# A minibinder against a Holliday junction resolvase

The target is a Holliday junction resolvase from Alphaproteobacteria, an enzyme that cuts four-way DNA junctions. The starting design is a 69-residue binder with three helices.

Target: MTAIGFNISKGAIWSCVLDGTRTAPEFRDLGRQRFNPDQPRPELANYFKQVLGEIIDRVPSPRIAYRLTLNAKSADQVAYLCFPFGILNLVAHERGLAIDQFTTASFSKKALGFSGDRLDACDTIKGRPDNWDRDAKLAALSAWMVLDG

Starting design: SRPRTPELERARQEAERLYAAYEAELAAHGGRITSEALALAVQFLDIAEKYGPDDPEIRRLLERWQAEN

This is the structural model for those sequences.
Amino acid sequence: MTAIGFNISKGAIWSCVLDGTRTAPEFRDLGRQRFNPDQPRPELANYFKQVLGEIIDRVPSPRIAYRLTLNAKSADQVAYLCFPFGILNLVAHERGLAIDQFTTASFSKKALGFSGDRLDACDTIKGRPDNWDRDAKLAALSAWMVLDG
Amino acid sequence: SRPRTPELERARQEAERLYAAYEAELAAHGGRITSEALALAVQFLDIAEKYGPDDPEIRRLLERWQAEN
Repeated sequence: MTAIGFNISKGAIWSCVLDGTRTAPEFRDLGRQRFNPDQPRPELANYFKQVLGEIIDRVPSPRIAYRLTLNAKSADQVAYLCFPFGILNLVAHERGLAIDQFTTASFSKKALGFSGDRLDACDTIKGRPDNWDRDAKLAALSAWMVLDG
Repeated sequence: SRPRTPELERARQEAERLYAAYEAELAAHGGRITSEALALAVQFLDIAEKYGPDDPEIRRLLERWQAEN
């Protein structure tokens, strides 16, 4: 069973592909696609549609999840930061794929069965990269949430 | 210094209520963000932006929000 987790922020699309189960997740792939956040929004929307579609199309029948960017100071900032995820929902819909959204607080010991820090828990995933940062790990945690439990 | 007004106290109480309701909605849905959770998040952030400059308790709630989300 395969899941793709997305974290889109700071001019980058982080994607992580996990296999296995929630109790025994296995790392398959990590992607980072840069974008210019100052690009006009219609052009950026088209870019997201192409790139997110390409990432998803490489994986047969994935479950899709993402970390929604809610760590803003205002509702206007949330609307700005959530723009790419509207496109992700469209891409998933076009392919008949299930999609779920989470916040950082969703990635809990109760949900995932780890102890200690959630980012450190990503280092227990079989086959994981040696030096992956917080943004990569948020993508991984999103995928982990939707693996069969 | 500026004393806490009845308006600021109502804003703080509403911000706390919205935050608690948001957390409860997440817990009720396995951490999945529902449309209700998102509406609560937007309402909380509207209050936090409007009153946070004038109320240190509301600023603390926003700092917690940013750390947890």

The binder's loop after helix 1, including R32 and I33, lies along the target strand D100–T103. Binder Y22, L45, E49, W65 and Q66 gather around the target's L70–A75 stretch, while the terminal E68 and N69 hydrogen-bond near target T103–A105.

No experiment stands behind these structures or outcomes; all are predictions. Each candidate mutates the binder and is compared with the current lead, initially the starting design.

## R32T/E49Y/W65I/N69D

Binder R32 forms a salt bridge with target D100, and E49 touches target S74. W65 hydrogen-bonds to the target's L70 backbone, and N69 to target R67, T103 and T104.

The candidate scores below the lead. Y49 gains a bond to the target's A72 backbone, but the salt bridge and the bonds from positions 65 and 69 vanish, probably outweighing it.

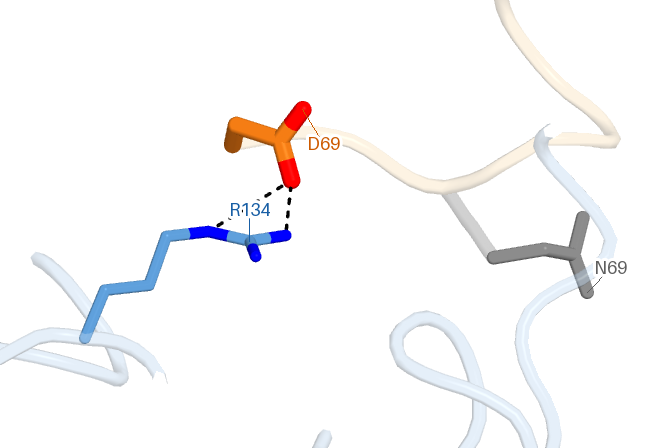
N69D near target R134, with the old binder laid onto the new pose: old side chain gray, new one orange, target residues blue. Throughout, dashed lines are the polar contacts of just the one model drawn; the discussion ignores those that don't recur across predictions.

## R32V/L38H/D46S

Besides its salt bridge, binder R32 rests against target F102. L38 grazes target L68 and L70, and D46 grazes target A75.

Computed binding goes down. V32 still meets target F102 but cannot pair with an acid, while H38 and S46 remain peripheral. The lost charge pair is a plausible cause.

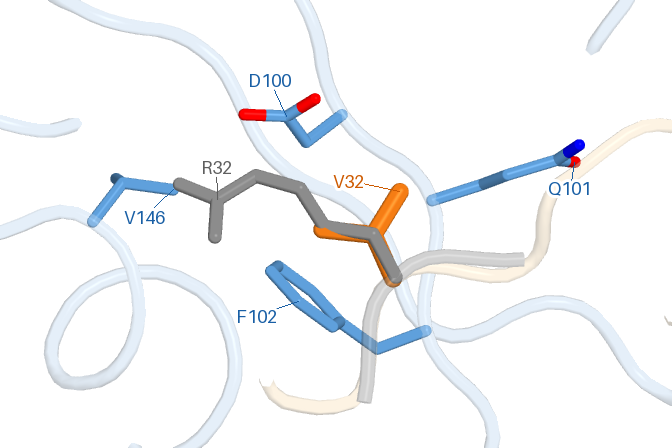
R32V with target D100, Q101 and F102.

## L45K/E68K

Binder L45 lies against target S74 and A75, and E68 shares a backbone hydrogen bond with target A105.

This pair comes out far behind in the prediction, with no reliable placement on the target. Lysine may be costly where leucine was sheltered, though the charge reversal at 68 could also contribute.

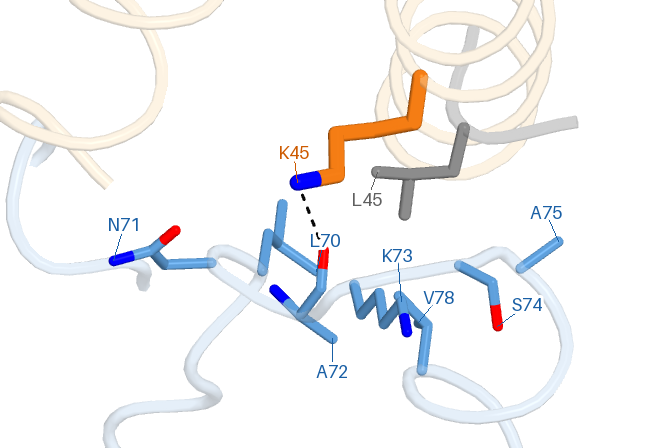
L45K beside target L70–A75 and V78.

## I33W/W65I

Binder I33 nestles among target L68, F102 and T103, its backbone bonded to target Q101. W65 supplies the bond to target L70.

The candidate scores far below the lead, and its position is uncertain. Tryptophan may be too bulky beside the strand, and isoleucine at 65 has no side-chain hydrogen-bond donor.

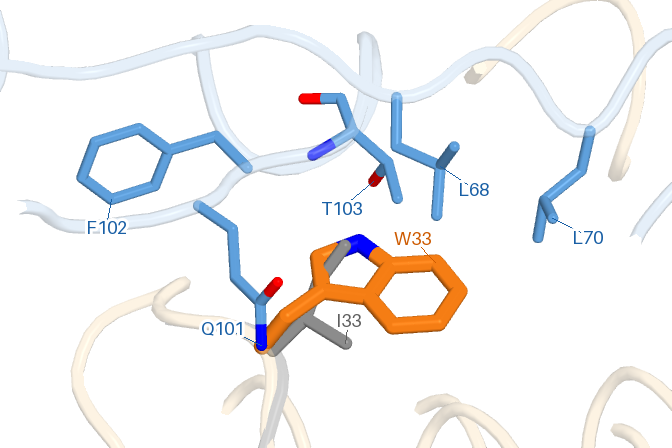
I33W among target L68, L70 and Q101–T103.

## Y22R/L45F/E49Y

Binder Y22 covers target L70, while L45 and E49 both meet target S74.

Predicted binding falls. R22 only brushes target A105, F45 moves to target L70, and Y49 touches target K73. The new rings apparently fail to compensate for the displaced contacts.

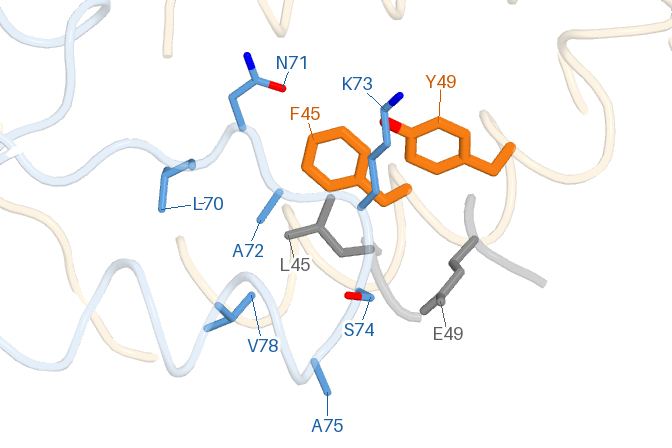
L45F and E49Y along target L70–A75 and V78.

## R32I/E49Q

These mutations replace binder R32, the partner of target D100, and E49, which touches target S74.

The result scores below the lead. I32 still touches target D100 and F102, and Q49 keeps the target S74 contact. The salt bridge is the evident loss, suggesting that position 32 needs charge as well as packing.

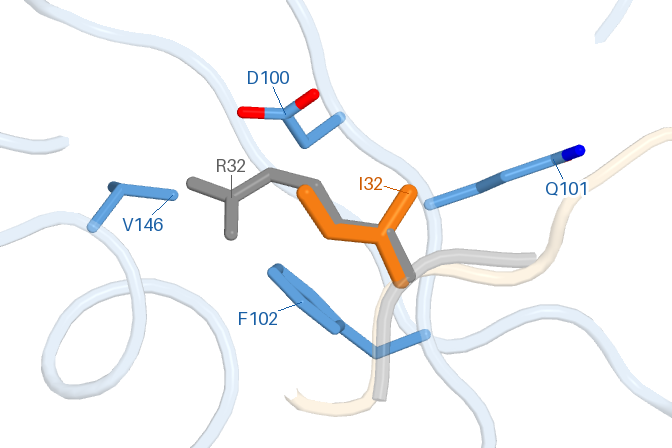
R32I facing target D100, Q101 and F102.

## E23Y/E49S

Binder E23 has no steady target contact, and E49 lies against target S74.

Computed binding goes up, and both mutations enter the lead. Y23 lightly touches target A105 and S49 stays by target S74. Binder L45 gains contact with target A72, and Q66 bonds to that residue's backbone. A small side chain at 49 may let the helices settle closer, though the tyrosine could equally be responsible.

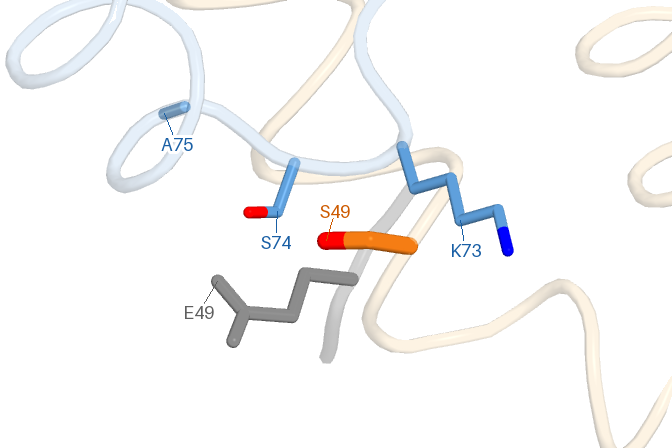
E49S next to target K73, S74 and A75.

## R4S/I33V/S35D/Q66N

Binder R4 and S35 make no lasting target contact. I33 follows target Q101–T103, and Q66 touches target A72 and K73, bonding to the A72 backbone.

The candidate comes out ahead in the prediction and becomes the current lead. V33 preserves the strand contacts, while S4 and D35 stay unengaged. N66 keeps the target A72 bond and adds a backbone bond to target N71. Binder V42 now reaches target V78, and N69 pairs with the target's L70 backbone. The shorter side chains may allow a snugger fit, but no single mutation can be credited.

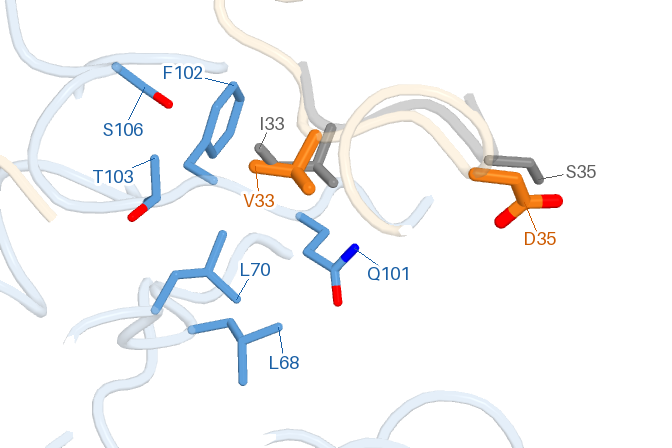
I33V and S35D with target L68, L70, Q101–T103 and S106.

## Y22D/V33N/L45I

Binder Y22 rests on target L70, V33 on the target's Q101–T103 strand, and L45 on target A72.

Computed binding drops sharply, leaving no dependable arrangement of the complex. Two packing residues become polar and the third changes its branching, which probably disturbs several supports at once.

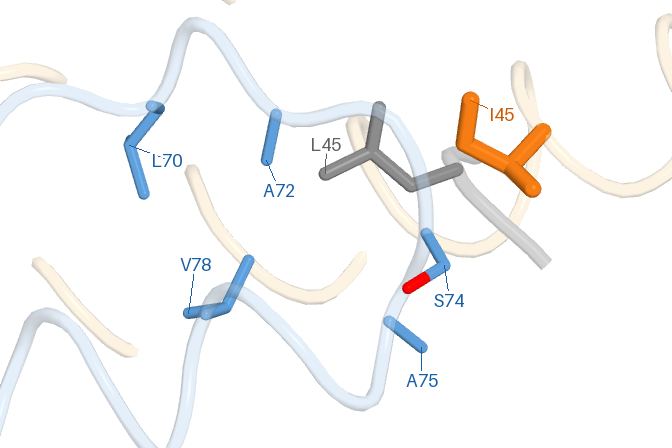
L45I near target L70, A72, A75 and V78, with the variant laid onto the earlier design's pose.

## L26M/L38I/V42T

Binder L26 skims target T103 and A105, L38 skims target L68, L70 and V78, and V42 sits against target V78.

This combination scores below the lead. M26 and I38 remain marginal, T42 loses contact, and binder N66 and N69 each shed a hydrogen bond. Threonine resembles valine in shape, but its hydroxyl may suit this nonpolar spot poorly.

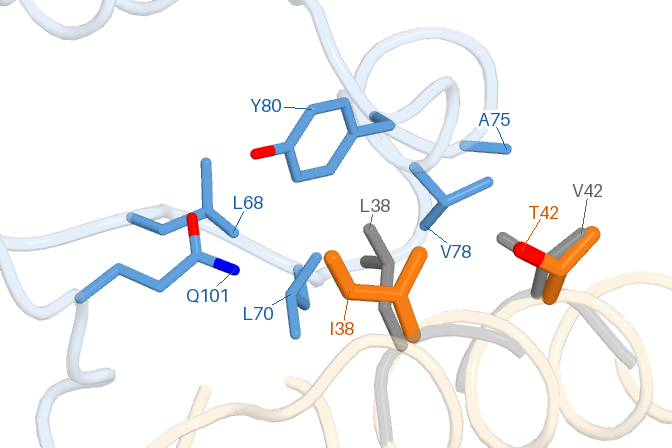
L38I and V42T with target L68, L70, A75 and V78.

## L38Q/N69F

Binder L38 borders nonpolar target residues. N69 bonds through its backbone to target T69, L70, T103 and T104, and through its side chain to target T103.

The prediction puts this candidate far behind and cannot place it reliably. Phenylalanine lacks the amide and may crowd the terminus, while glutamine brings polarity to a hydrophobic neighborhood.

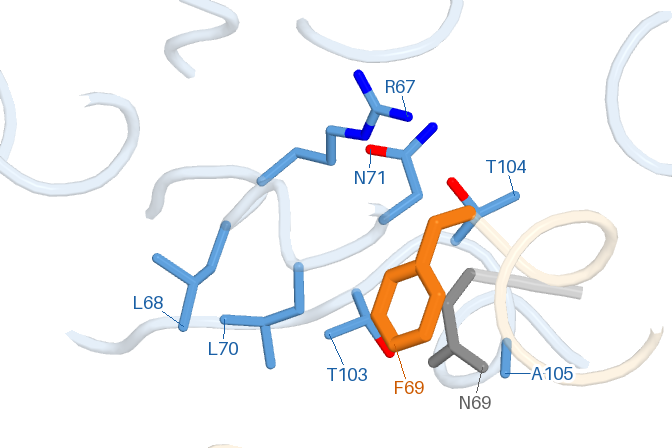
N69F amid target R67, L68, L70, N71 and T103–A105.

## S49N/E68A

Binder S49 lightly touches target K73 and S74, and E68 bonds through its backbone to target A105.

Computed binding goes down. A68 retains its bond, and N49 adds one to the target's K73 backbone. However, binder N66 loses its bond to target A72, and N69 its bond to target T104. The local gain may come at the expense of the neighboring fit.

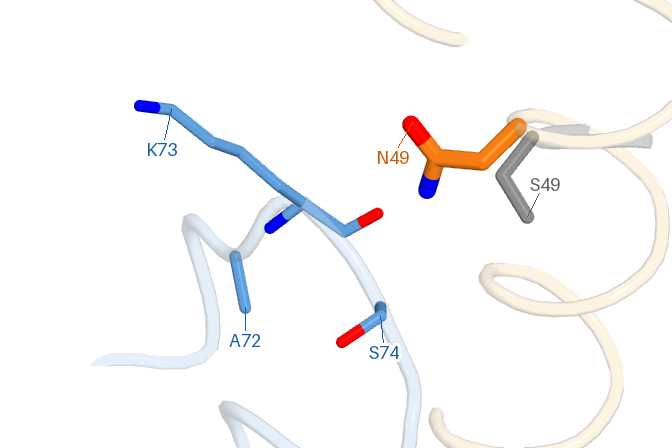
S49N beside target A72, K73 and S74.

## L26H/L38F/L62S/N66K

Binder L26, L38 and L62 make only glancing contacts, near target A105, L68 and A72 respectively. N66 bonds to target N71 and A72.

The candidate scores far below the lead. H26 bonds to target S106, and F38 presses against target L68, L70, V78 and C82. Yet S62 disengages, K66 makes neither of the asparagine's bonds, and binder N69 loses backbone bonds to target T103 and T104. Added packing seemingly cannot replace that network.

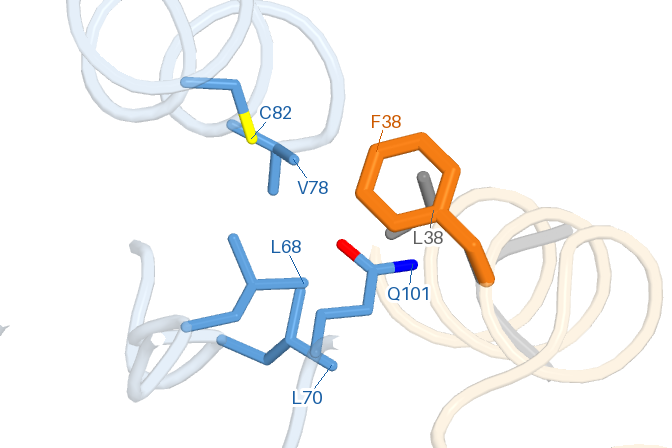
L38F among target L68, L70, V78 and C82.

## A27E/E57D/L62F

Binder A27 and E57 have no steady target partners, and L62 just reaches target A72.

This set comes out ahead in the prediction and is carried forward. E27 forms a salt bridge with target K110, and F62 lies against target K73, whose long hydrocarbon chain can support a ring. D57 remains out of contact. Either new interaction could explain the gain.

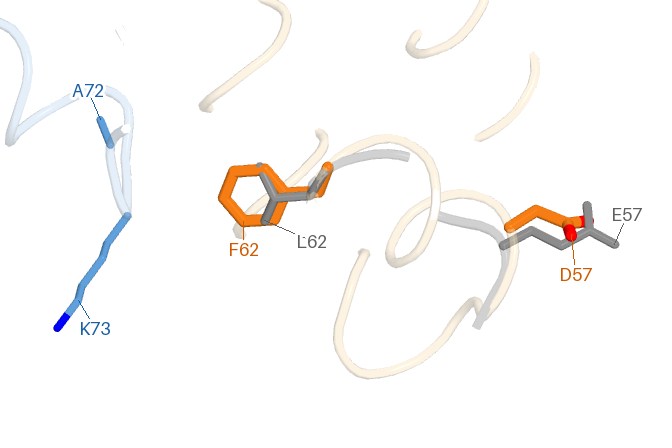
L62F and E57D with target A72 and K73.

## Y23H/R32P/E68L

Binder Y23 now rests on target A105, which also bonds to the backbone of binder E68. R32 still pairs with target D100.

Predicted binding falls steeply, and no trustworthy complex emerges. Proline removes the charge and restricts the loop that follows the target strand, a likely liability, although the other mutations may contribute.

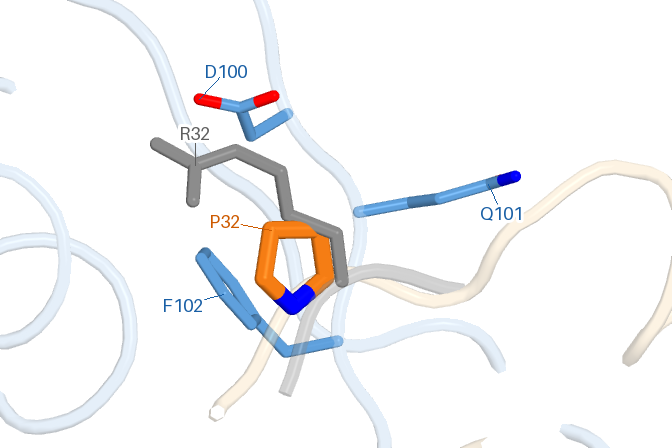
R32P with target D100, Q101 and F102.

## Y23K/E27R/L45F

Binder Y23 contacts target A105, E27 pairs with target K110, and L45 meets target A72 and A75.

The candidate scores far below the lead. K23 and R27 find no steady partners, perhaps repelled by target K110. F45 spreads onto target S74 and V78, but binder V42 loses target V78, and N69 its bonds to target T69 and L70. The larger ring may displace its neighbors.

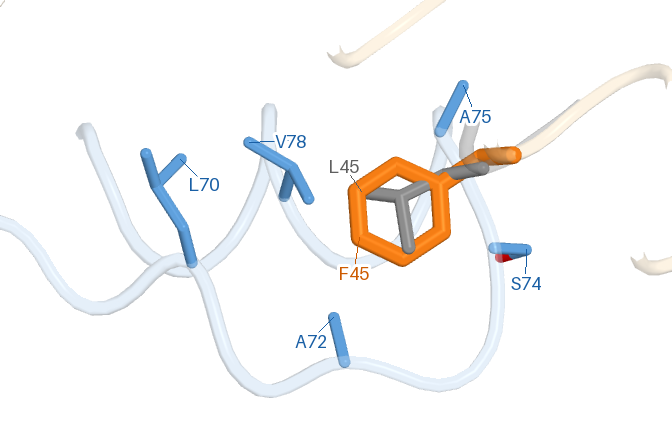
L45F against target L70, A72, S74, A75 and V78.

## L26V/N66L

Binder L26 brushes target T103, A105 and S106, while N66 bonds to target N71 and A72.

Computed binding goes down substantially. V26 only grazes target S106, and L66 touches target N71 without either hydrogen bond. Binder V33 and L45 also lose some packing. As with lysine earlier, the result suggests that contact at 66 cannot substitute for a well-placed amide.

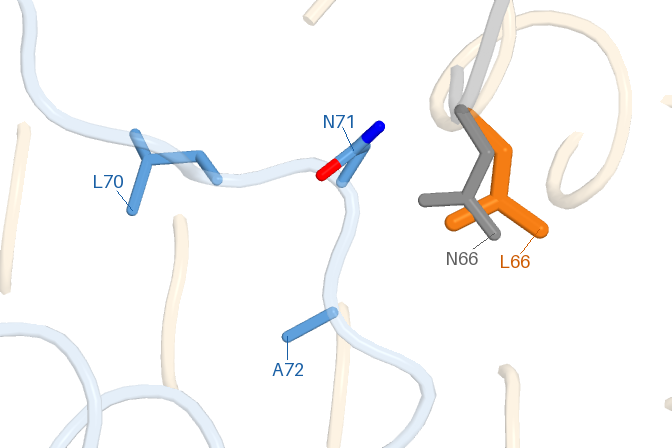
N66L beside target L70, N71 and A72.

## Y22E/L26M/E68R/N69D

Binder Y22 covers target L70, and L26 lies lightly near target T103. E68 bonds to target A105, and N69 to target T69, L70 and T103.

The candidate comes out far behind in the prediction. E22 disengages, M26 stays peripheral, and R68 touches target A105 without the backbone bond. D69 finds a salt bridge with target R67 and bonds to target T104 and R134, but abandons the asparagine's bonds. Binder V33, V42 and L45 lose packing too, suggesting a shifted interface.

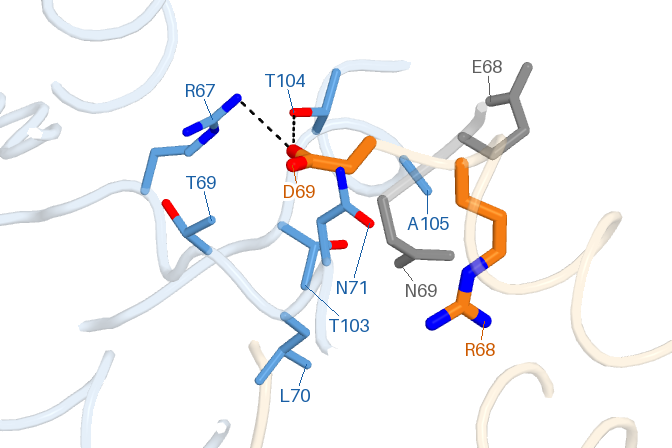
N69D and E68R with target R67, T69–N71 and T103–A105.

## What the target wants

The best design carries R4S/E23Y/A27E/I33V/S35D/E49S/E57D/L62F/Q66N. It scores far above the start, with a confidently predicted interface.

Final design: SRPSTPELERARQEAERLYAAYYAELEAHGGRVTDEALALAVQFLDIASKYGPDDPDIRRLFERWNAEN

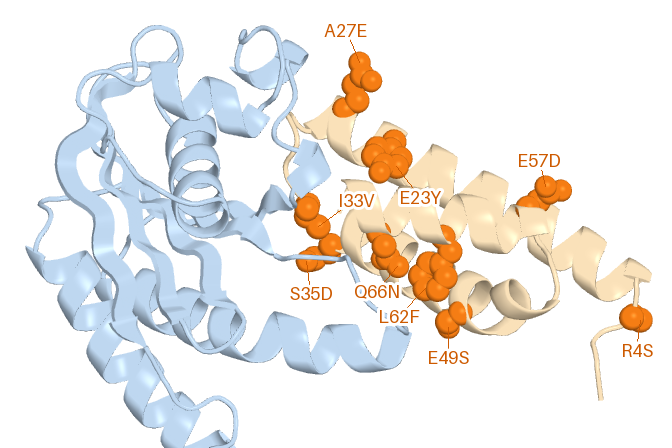
The final complex, with the target pale blue, the binder pale orange and side chains that differ from the start as orange spheres.

Because mutations always came in groups, the preference at each position is an inference.

Along the target's D100–T103 strand, the predictions favor arginine at binder position 32 for the salt bridge, and valine or isoleucine at 33, whose backbone pairs with target Q101. Nearby, they favor binder Y23 against target A105, G31 bonded to target S106, and E27 opposite target K110.

Around the target's L70–V78 stretch, they favor aromatic residues at binder positions 22, 62 and 65, aliphatic V42 and L45, and a small serine at 49. The binder's end supplies a hydrogen-bond network, best served by asparagines at 66 and 69 and the backbone of E68.

The predictions argue against removing the charge at binder position 32, making 22, 33 or 42 charged or more polar, and replacing either of those asparagines or the leucines at 26, 38 and 45. Above all, they disfavor new contacts that come at the cost of the hydrogen bonds at the binder's end.